# Mutating a nanobody against a CopG family DNA-binding protein

Target, a CopG family DNA-binding protein from Pseudomonadota: MQYPVLIEDGSETTAFGVVFPDLPGCFSAGDTLGSALLAAREAAAAWIEAAVEAGTAIPAPSGPGDVRNLADGKGWTLHLIDLDRPDDGVR

Starting nanobody: QVQLQESGGGLVQPGGSLRLSCAASGFTLSDSVMSWVRQAPGEGREWVSYIMPGGSLTYYADSVKGRFTIARDNVKNTLYLLMDSLKSDDTAVYYCARTKTGRGGGYVGFADAVWGQGTQVTVSS

Backbone model:
Amino acid sequence: MQYPVLIEDGSETTAFGVVFPDLPGCFSAGDTLGSALLAAREAAAAWIEAAVEAGTAIPAPSGPGDVRNLADGKGWTLHLIDLDRPDDGVR
Amino acid sequence: QVQLQESGGGLVQPGGSLRLSCAASGFTLSDSVMSWVRQAPGEGREWVSYIMPGGSLTYYADSVKGRFTIARDNVKNTLYLLMDSLKSDDTAVYYCARTKTGRGGGYVGFADAVWGQGTQVTVSS
């Protein structure tokens, strides 16, 4: 299942930042885009595991159009990350 | 060595304002995600706000959105939380936190986070 992320681009003096708008408090950073996206996948996996342990619902992903509207005029880029959800298929 | 020191807490009346500061050393704010987390008496830790390394992408918990502002000063290497319209529910110890790699940053207590010692905010009735 694909979740959108917003990316604040990095530079020589600034790390990349990645935020999941659908997963409150789920974020990552990295010195390169690749490392930031890998860290984002790990952060989301840990976020989902904690939500399952707490018995809280995992939010559904927003549509790309809704997330793009958040980024308009801000210089943030949109990316989609494929995440495994542990509550698929039972019940 | 990465260190964080919070200050600016205190006793304030409902509707009042405070500015919290978090002095950082051992790293540059622009290489990390910086955040504020709070813990009320008898409660778990709650994400309040965070700011991405570039400084433009920010998050606020719904409970504080529109009342709190996260900001930073890269010259002073200091993170701020500007708190307006304070309520009794805002009473807590406020911590700043730093996450360099962003590993699991959605869940309070991830292993690579560095925490300050906290500053008490009390909104009296």
């Amino acid at each position: 299942m694909q979740y959108p992320v917003l990316i604040e681009d990095g530079s020589e003096t600034t790390a990349f930042g990645v935020v999941f708008p659908d997963l409150p408090g789920c974020f990552s950073a990295g010195d390169t885009l690749g490392s930031a996206l890998l860290a984002a996948r790990e952060a989301a996996a840990a976020w989902i595991e904690a939500a399952v342990e707490a018995g809280t619902a995992i939010p559904a992903p927003s549509g790309p159009g809704d997330v793009r509207n958040l980024a308009d005029g801000k210089g943030w880029t949109l990316h989609l990350i494929d995440l495994d959800r542990p509550d698929d298929g039972v019940r | 060595q990465v260190q964080l020191q919070e200050s600016g807490g205190g006793l304030v009346q409902p509707g009042g304002s405070l500015r919290l500061s978090c002095a950082a050393s051992g790293f540059t704010l622009s290489d990390s995600v910086m955040s504020w987390v709070r813990q009320a008496p008898g409660e778990g830790r709650e994400w309040v706000s965070y700011i991405m390394p570039g400084g433009s992408l920010t998050y606020y918990a719904d409970s504080v959105k529109g009342r709190f502002t996260i900001a930073r000063d890269n010259v002073k290497n200091t993170l701020y939380l500007l708190m307006d319209s304070l309520k009794s529910d805002d009473t807590a110890v406020y911590y700043c936190a730093r996450t360099k790699t962003g590993r699991g940053g959605g869940y309070v207590g991830f292993a690579d986070a560095v925490w300050g010692q906290g500053t008490q905010v009390t909104v009296s009735s």

The site lay across the target's strands. The nanobody's CDR2 loop covered a hydrophobic patch formed by target Leu6, Val19, Phe27 and Trp76, while its backbone hydrogen-bonded to target Glu8.

Residues are numbered sequentially along each chain and belong to the nanobody unless marked as the target's. All structures and binding effects were computed, not measured.

1. Aspartate in place of Gly104 gave, by the model's reckoning, a stronger binder, which became the running best. The glycine had grazed target Ala43, whereas the aspartate sat near the like-charged target Asp31, which does not explain the gain. A shift in pose may: Tyr50 gained a hydrogen bond to the backbone of target Gly25 and Thr101 reached target Ala29, although Ser30 lost its contacts.

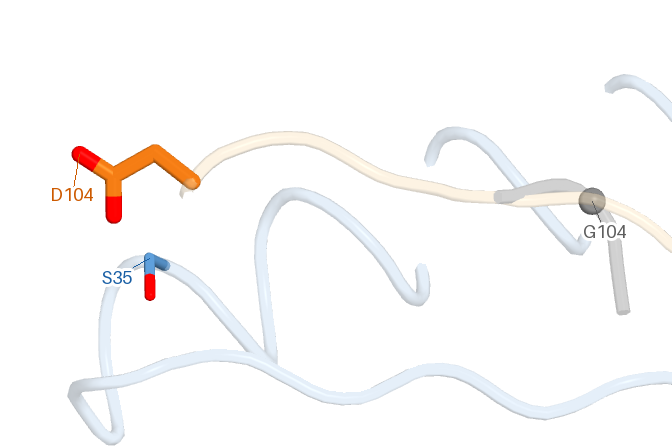
Aspartate in place of Gly104 near target Ser35, with the old binder overlaid on the new pose (old side chain gray, new orange, target blue). Dashes in these pictures mark polar contacts in a single prediction; the description keeps to bonds found in a majority of the models.

2. Following threonine in place of Ser35, aspartate in place of Pro53, alanine in place of Ser56 and asparagine in place of Gly109, the predicted complex was far less stable. No reliable pose emerged to show why, though alanine lacks the hydroxyl with which Ser56 had bonded to target Trp76.

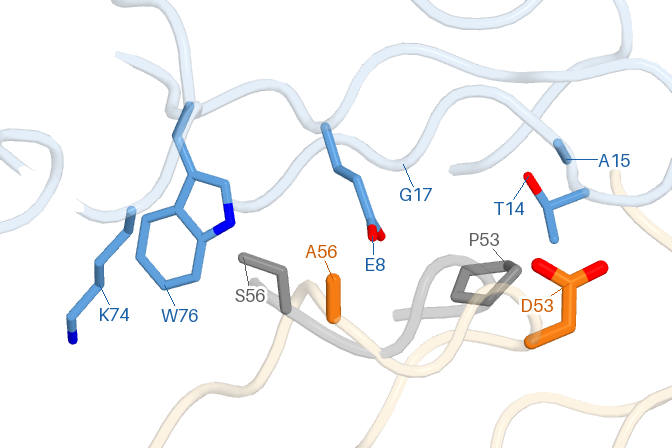
Alanine in place of Ser56 and aspartate in place of Pro53, with target Glu8, Thr14 and Trp76.

3. The mutant with lysine in place of Thr58 was predicted to associate less readily than the running best. This CDR2 threonine had only brushed target Trp76, and lysine found no lasting partner. The cost may have been indirect, since neighboring Tyr59 left target Val19.

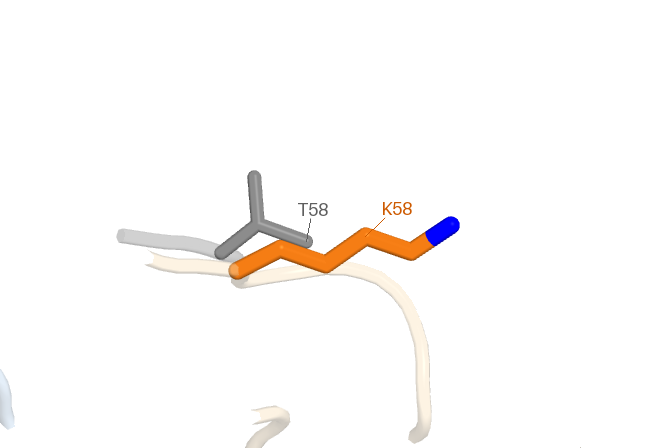
Lysine in place of Thr58, with no target residue near enough to draw.

4. With asparagine in place of Met52, modelled engagement of the target was far worse. The methionine had lain against target Gly17, Val19 and Phe27, and the mutant could not be placed with confidence. A short polar amide probably suited this greasy surface poorly.

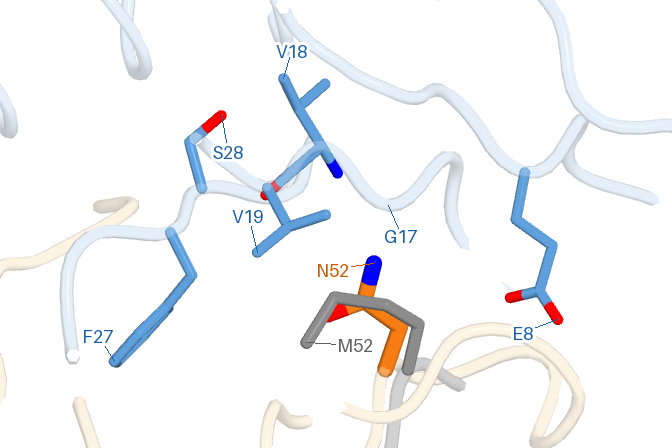
Asparagine in place of Met52, with target Gly17, Val19 and Phe27.

5. For asparagine in place of both Tyr50 and Asp104, threonine in place of Met52 and arginine in place of Gly106, the forecast was much worse binding. Tyr50 had covered target Val19, Gly25 and Phe27, but in the shifted pose Asn50 merely skimmed the last of these. Thr52 turned to target Glu8, Asn104 met target Gly25, and Arg106 held nothing steadily. Lost hydrophobic cover was a plausible cause.

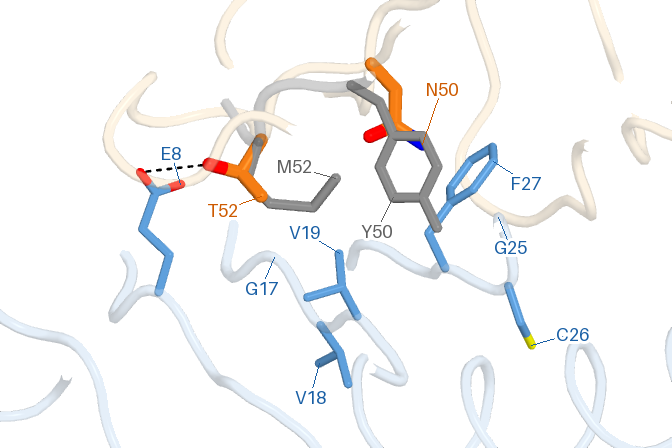
Threonine in place of Met52 and asparagine in place of Tyr50, with target Glu8, Val19, Gly25 and Phe27.

6. Threonine in place of Met52, on its own, made predicted binding far weaker. It kept target Gly17 and hydrogen-bonded to target Glu8, but no longer reached target Val19 or Phe27. A new polar bond apparently could not replace methionine's long nonpolar reach.

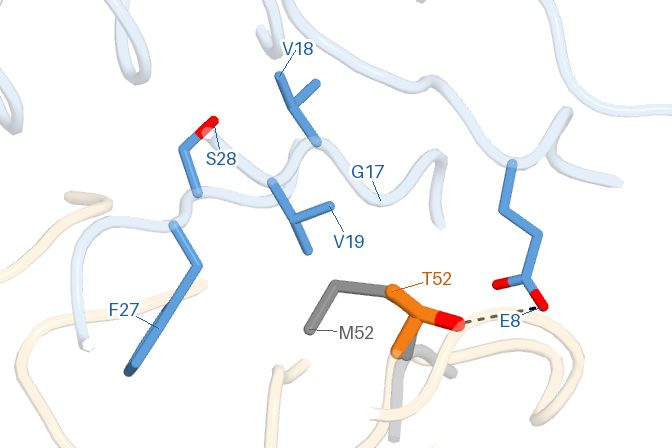
Threonine in place of Met52, with target Glu8, Gly17, Val19 and Phe27.

7. Aspartate in place of both Gly54 and Gly55, isoleucine in place of Leu57 and serine in place of Gly102 gave a far weaker binder in the model, with no trustworthy pose. Gly54 and Gly55 had bonded to target Glu8 through their backbones, so acids there may have repelled it, though their effect was not isolated.

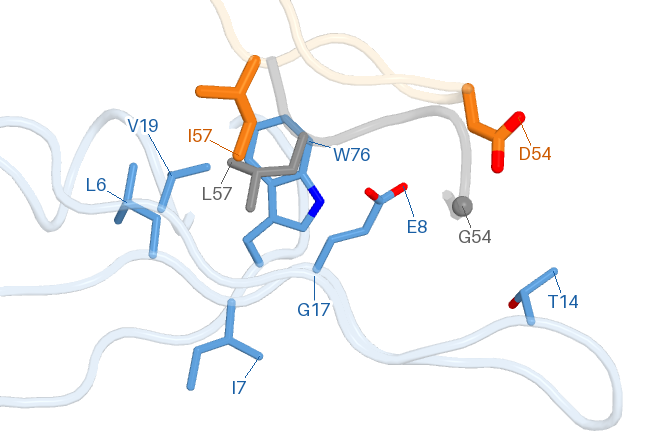
Isoleucine in place of Leu57 and aspartate in place of Gly54, with target Leu6, Glu8, Val19 and Trp76.

8. After aspartate went in place of Ser56, phenylalanine in place of Tyr59 and alanine in place of Gly105, the computed complex was much less stable. Asp56 lost serine's hydrogen bond to target Trp76 and brought negative charge beside target Glu8, a likely penalty. Phe59 traded target Pro24 for target Leu6 and Pro21, while Ala105 made no persistent contact.

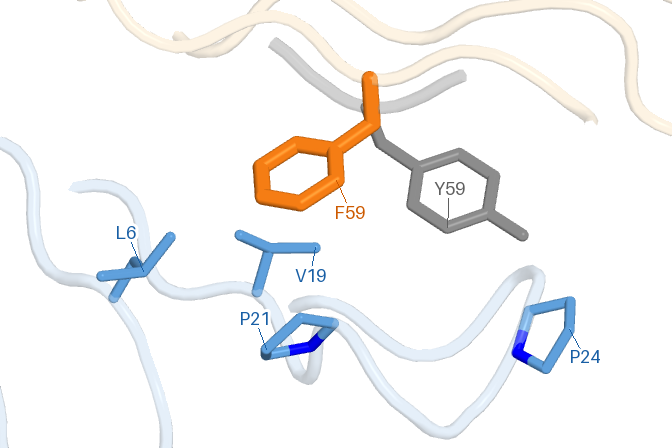
Phenylalanine in place of Tyr59, with target Leu6, Val19, Pro21 and Pro24.

9. The mutant with valine in place of Leu57 was expected to associate far less readily. Leucine had spanned target Leu6, Ile7, Glu8, Val19 and Trp76, whereas valine only grazed target Lys74. The pose moved, and Met52 and Tyr59 lost contacts too, suggesting that leucine's length and shape anchored CDR2.

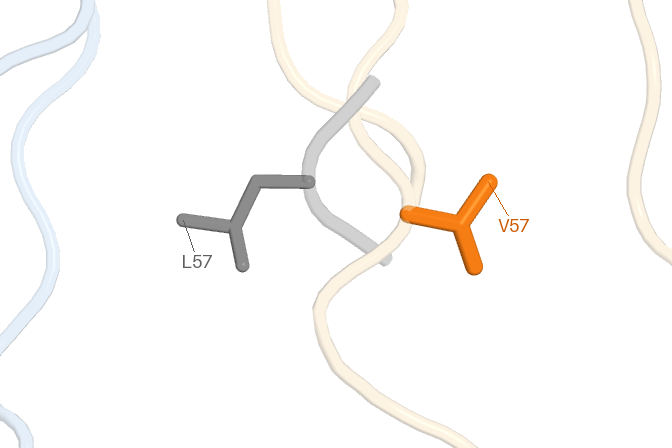
Valine in place of Leu57, with the old binder overlaid on the new pose and no target residue drawn.

10. With proline in place of Lys100, arginine in place of Gly102, isoleucine in place of Ala111 and valine in place of Ala113, predicted engagement improved, and this became the running best. None of these CDR3 positions touched the target steadily before or after, so contacts do not explain the gain. The loop may have stiffened in a useful shape.

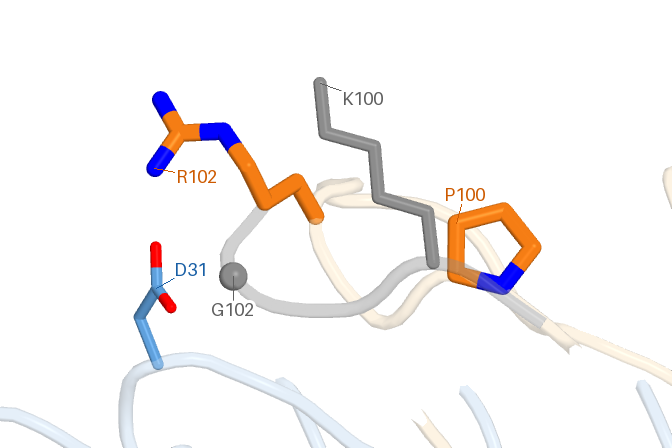
Arginine in place of Gly102 and proline in place of Lys100, with target Asp31.

11. For isoleucine in place of Val33, aspartate in place of Gly54, glutamate in place of Thr99 and lysine in place of Pro100, the prediction was far worse binding, with no dependable pose. Val33 and Thr99 had both rested on target Phe27. An acid beside that ring, or another beside target Glu8, could have been costly.

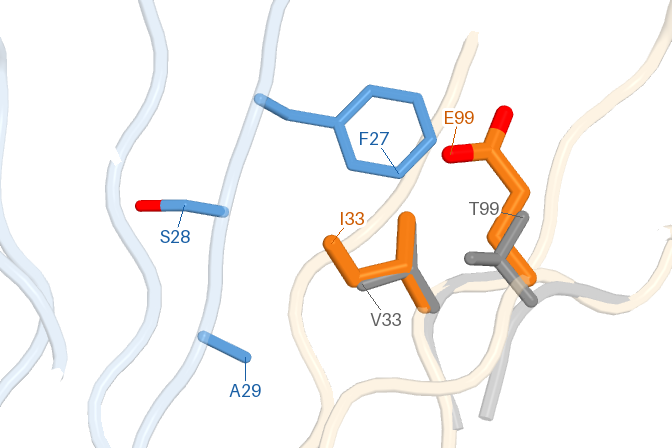
Glutamate in place of Thr99 and isoleucine in place of Val33, overlaid on the earlier pose, with target Phe27, Ser28 and Ala29.

12. Lysine in place of Ser56, isoleucine in place of Leu57, glutamine in place of Tyr59 and valine in place of Gly109 made computed binding much weaker. The pose was uncertain, leaving the cause open, but three residues that had together held target Glu8, Val19 and Trp76 changed at once.

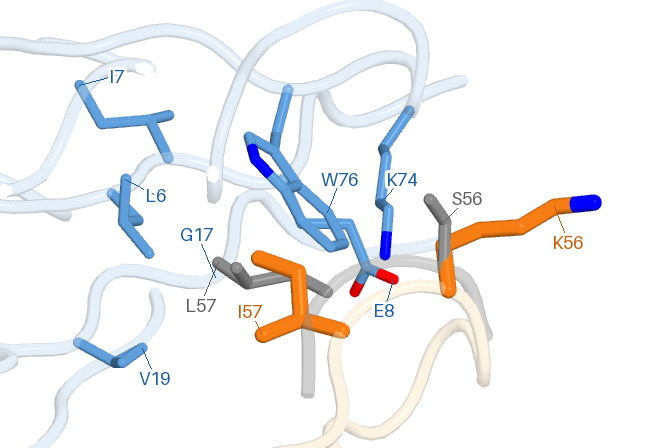
Isoleucine in place of Leu57 and lysine in place of Ser56, with target Glu8, Val19, Lys74 and Trp76.

13. Lysine in place of both Thr58 and Thr101, with threonine in place of Gly106, gave a stronger binder by the model's estimate and became the running best. Position 101 exchanged packing against target Ala15 and Ala29 for a salt bridge to target Asp31. Thr106 settled against target Ser35 and Ala39, on a helix the glycine had scarcely reached. Arg102 also gained a salt bridge to target Glu42, and Gly105 a backbone bond to target Asp31. The CDR3 mutations were the likelier contributors, since Lys58 only brushed target Trp76 and had been unfavorable alone.

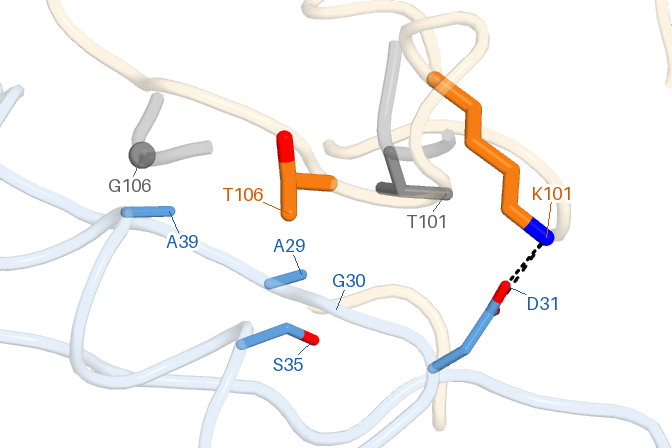
Threonine in place of Gly106 and lysine in place of Thr101, with target Asp31, Ser35 and Ala39 and the old binder overlaid on the new pose.

14. Following threonine in place of Val33, glycine in place of Leu57, aspartate in place of Gly105 and lysine in place of Gly109, the modelled complex was far less stable. Thr33 still met target Phe27, but the pose shifted and all of leucine's packing vanished. Positions 105 and 109 lost their backbone bonds to target Asp31 and Phe27, respectively. Any of these losses may have mattered.

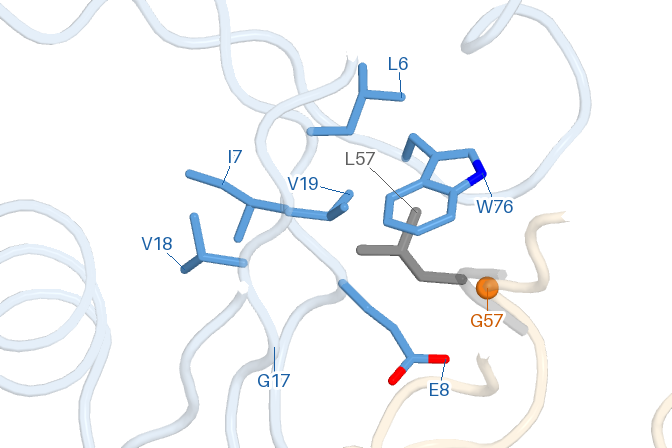
Glycine in place of Leu57, with target Leu6, Glu8, Val19 and Trp76.

15. The mutant with histidine in place of Gly55 was predicted to associate much less readily. The glycine by then only skirted target Glu8, while histidine bonded to it and touched target Thr14. However, Pro53, Ser56 and Leu57 each lost a contact, suggesting that the bulky ring unsettled the CDR2 turn.

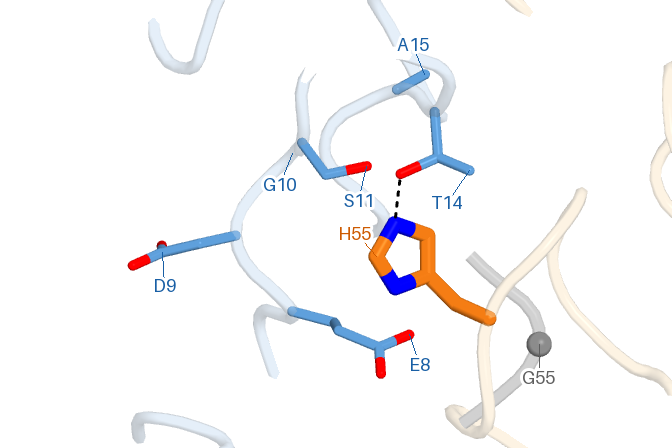
Histidine in place of Gly55, with target Glu8 and Thr14.

16. With isoleucine in place of Val33, glycine in place of both Arg102 and Thr106, and serine in place of Arg103, computed engagement was far worse. Ile33 added contacts with target Ser28 and Ala29, but the salt bridge to target Glu42 and the packing against target Ser35 and Ala39 disappeared. CDR3 had probably loosened its hold on the helix.

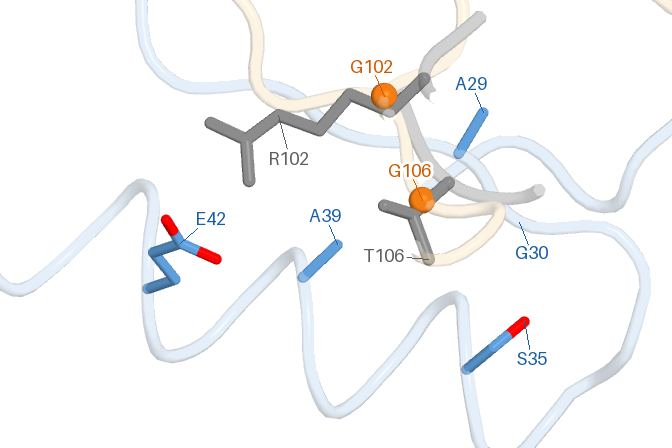
Glycine in place of Thr106 and Arg102, with target Ser35, Ala39 and Glu42.

17. For arginine in place of both Ser56 and Thr106, with threonine in place of Leu57, the expectation was much worse binding. The arginines formed salt bridges to target Glu8 and Glu42, respectively. Yet position 57 gave up target Leu6, Ile7, Val18 and Val19, and Met52 left target Gly17, Val19 and Phe27. The charge pairs apparently could not repay the lost packing.

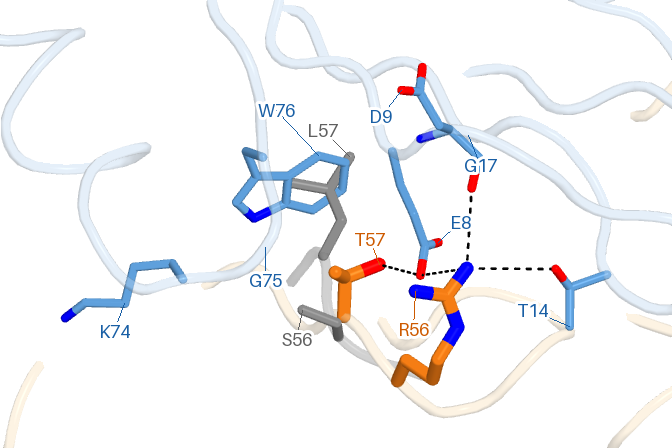
Threonine in place of Leu57 and arginine in place of Ser56, with target Glu8, Asp9, Thr14 and Trp76.

The best design overall was mutant 13, which also carried the mutations of mutants 1 and 10 and was predicted to bind far better than the start, with a confidently modelled interface.

Final nanobody: QVQLQESGGGLVQPGGSLRLSCAASGFTLSDSVMSWVRQAPGEGREWVSYIMPGGSLKYYADSVKGRFTIARDNVKNTLYLLMDSLKSDDTAVYYCARTPKRRDGTYVGFIDVVWGQGTQVTVSS

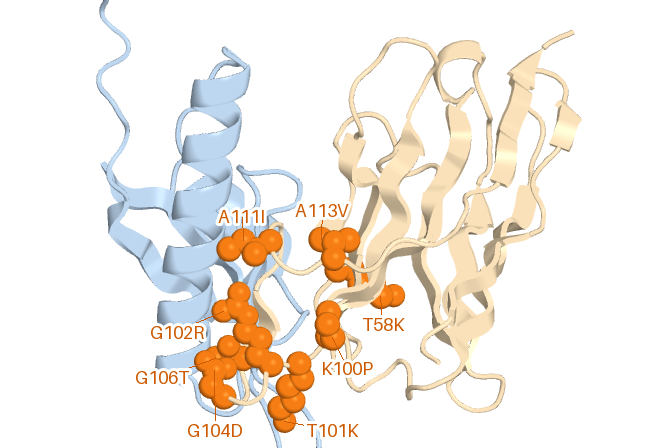
The final complex, with the target pale blue, the nanobody pale orange and side chains that differ from the start as orange spheres.

The predictions favored, above all, hydrophobic cover of the target's strands: long nonpolar side chains at Met52 and Leu57, flanked by aromatic Tyr50 and Tyr59, with Val33, Trp47 and Thr99 around target Phe27. Beside target Glu8, they favored the small, uncharged turn of Gly54, Gly55 and Ser56.

In CDR3, the preferred combination set positive Lys101 and Arg102 against target Asp31 and Glu42, and compact Thr106 against the helix, though none was tested alone. Val108, Phe110 and Ile111 covered more helical surface, while Gly105, Tyr107, Gly109 and Phe110 bonded to the target's backbone. Asp104 helped for no clear reason.

The predictions argued against shortening Met52 or Leu57 and against adding bulk or negative charge to the CDR2 turn. New hydrogen bonds and salt bridges did not rescue mutants that gave up the central packing.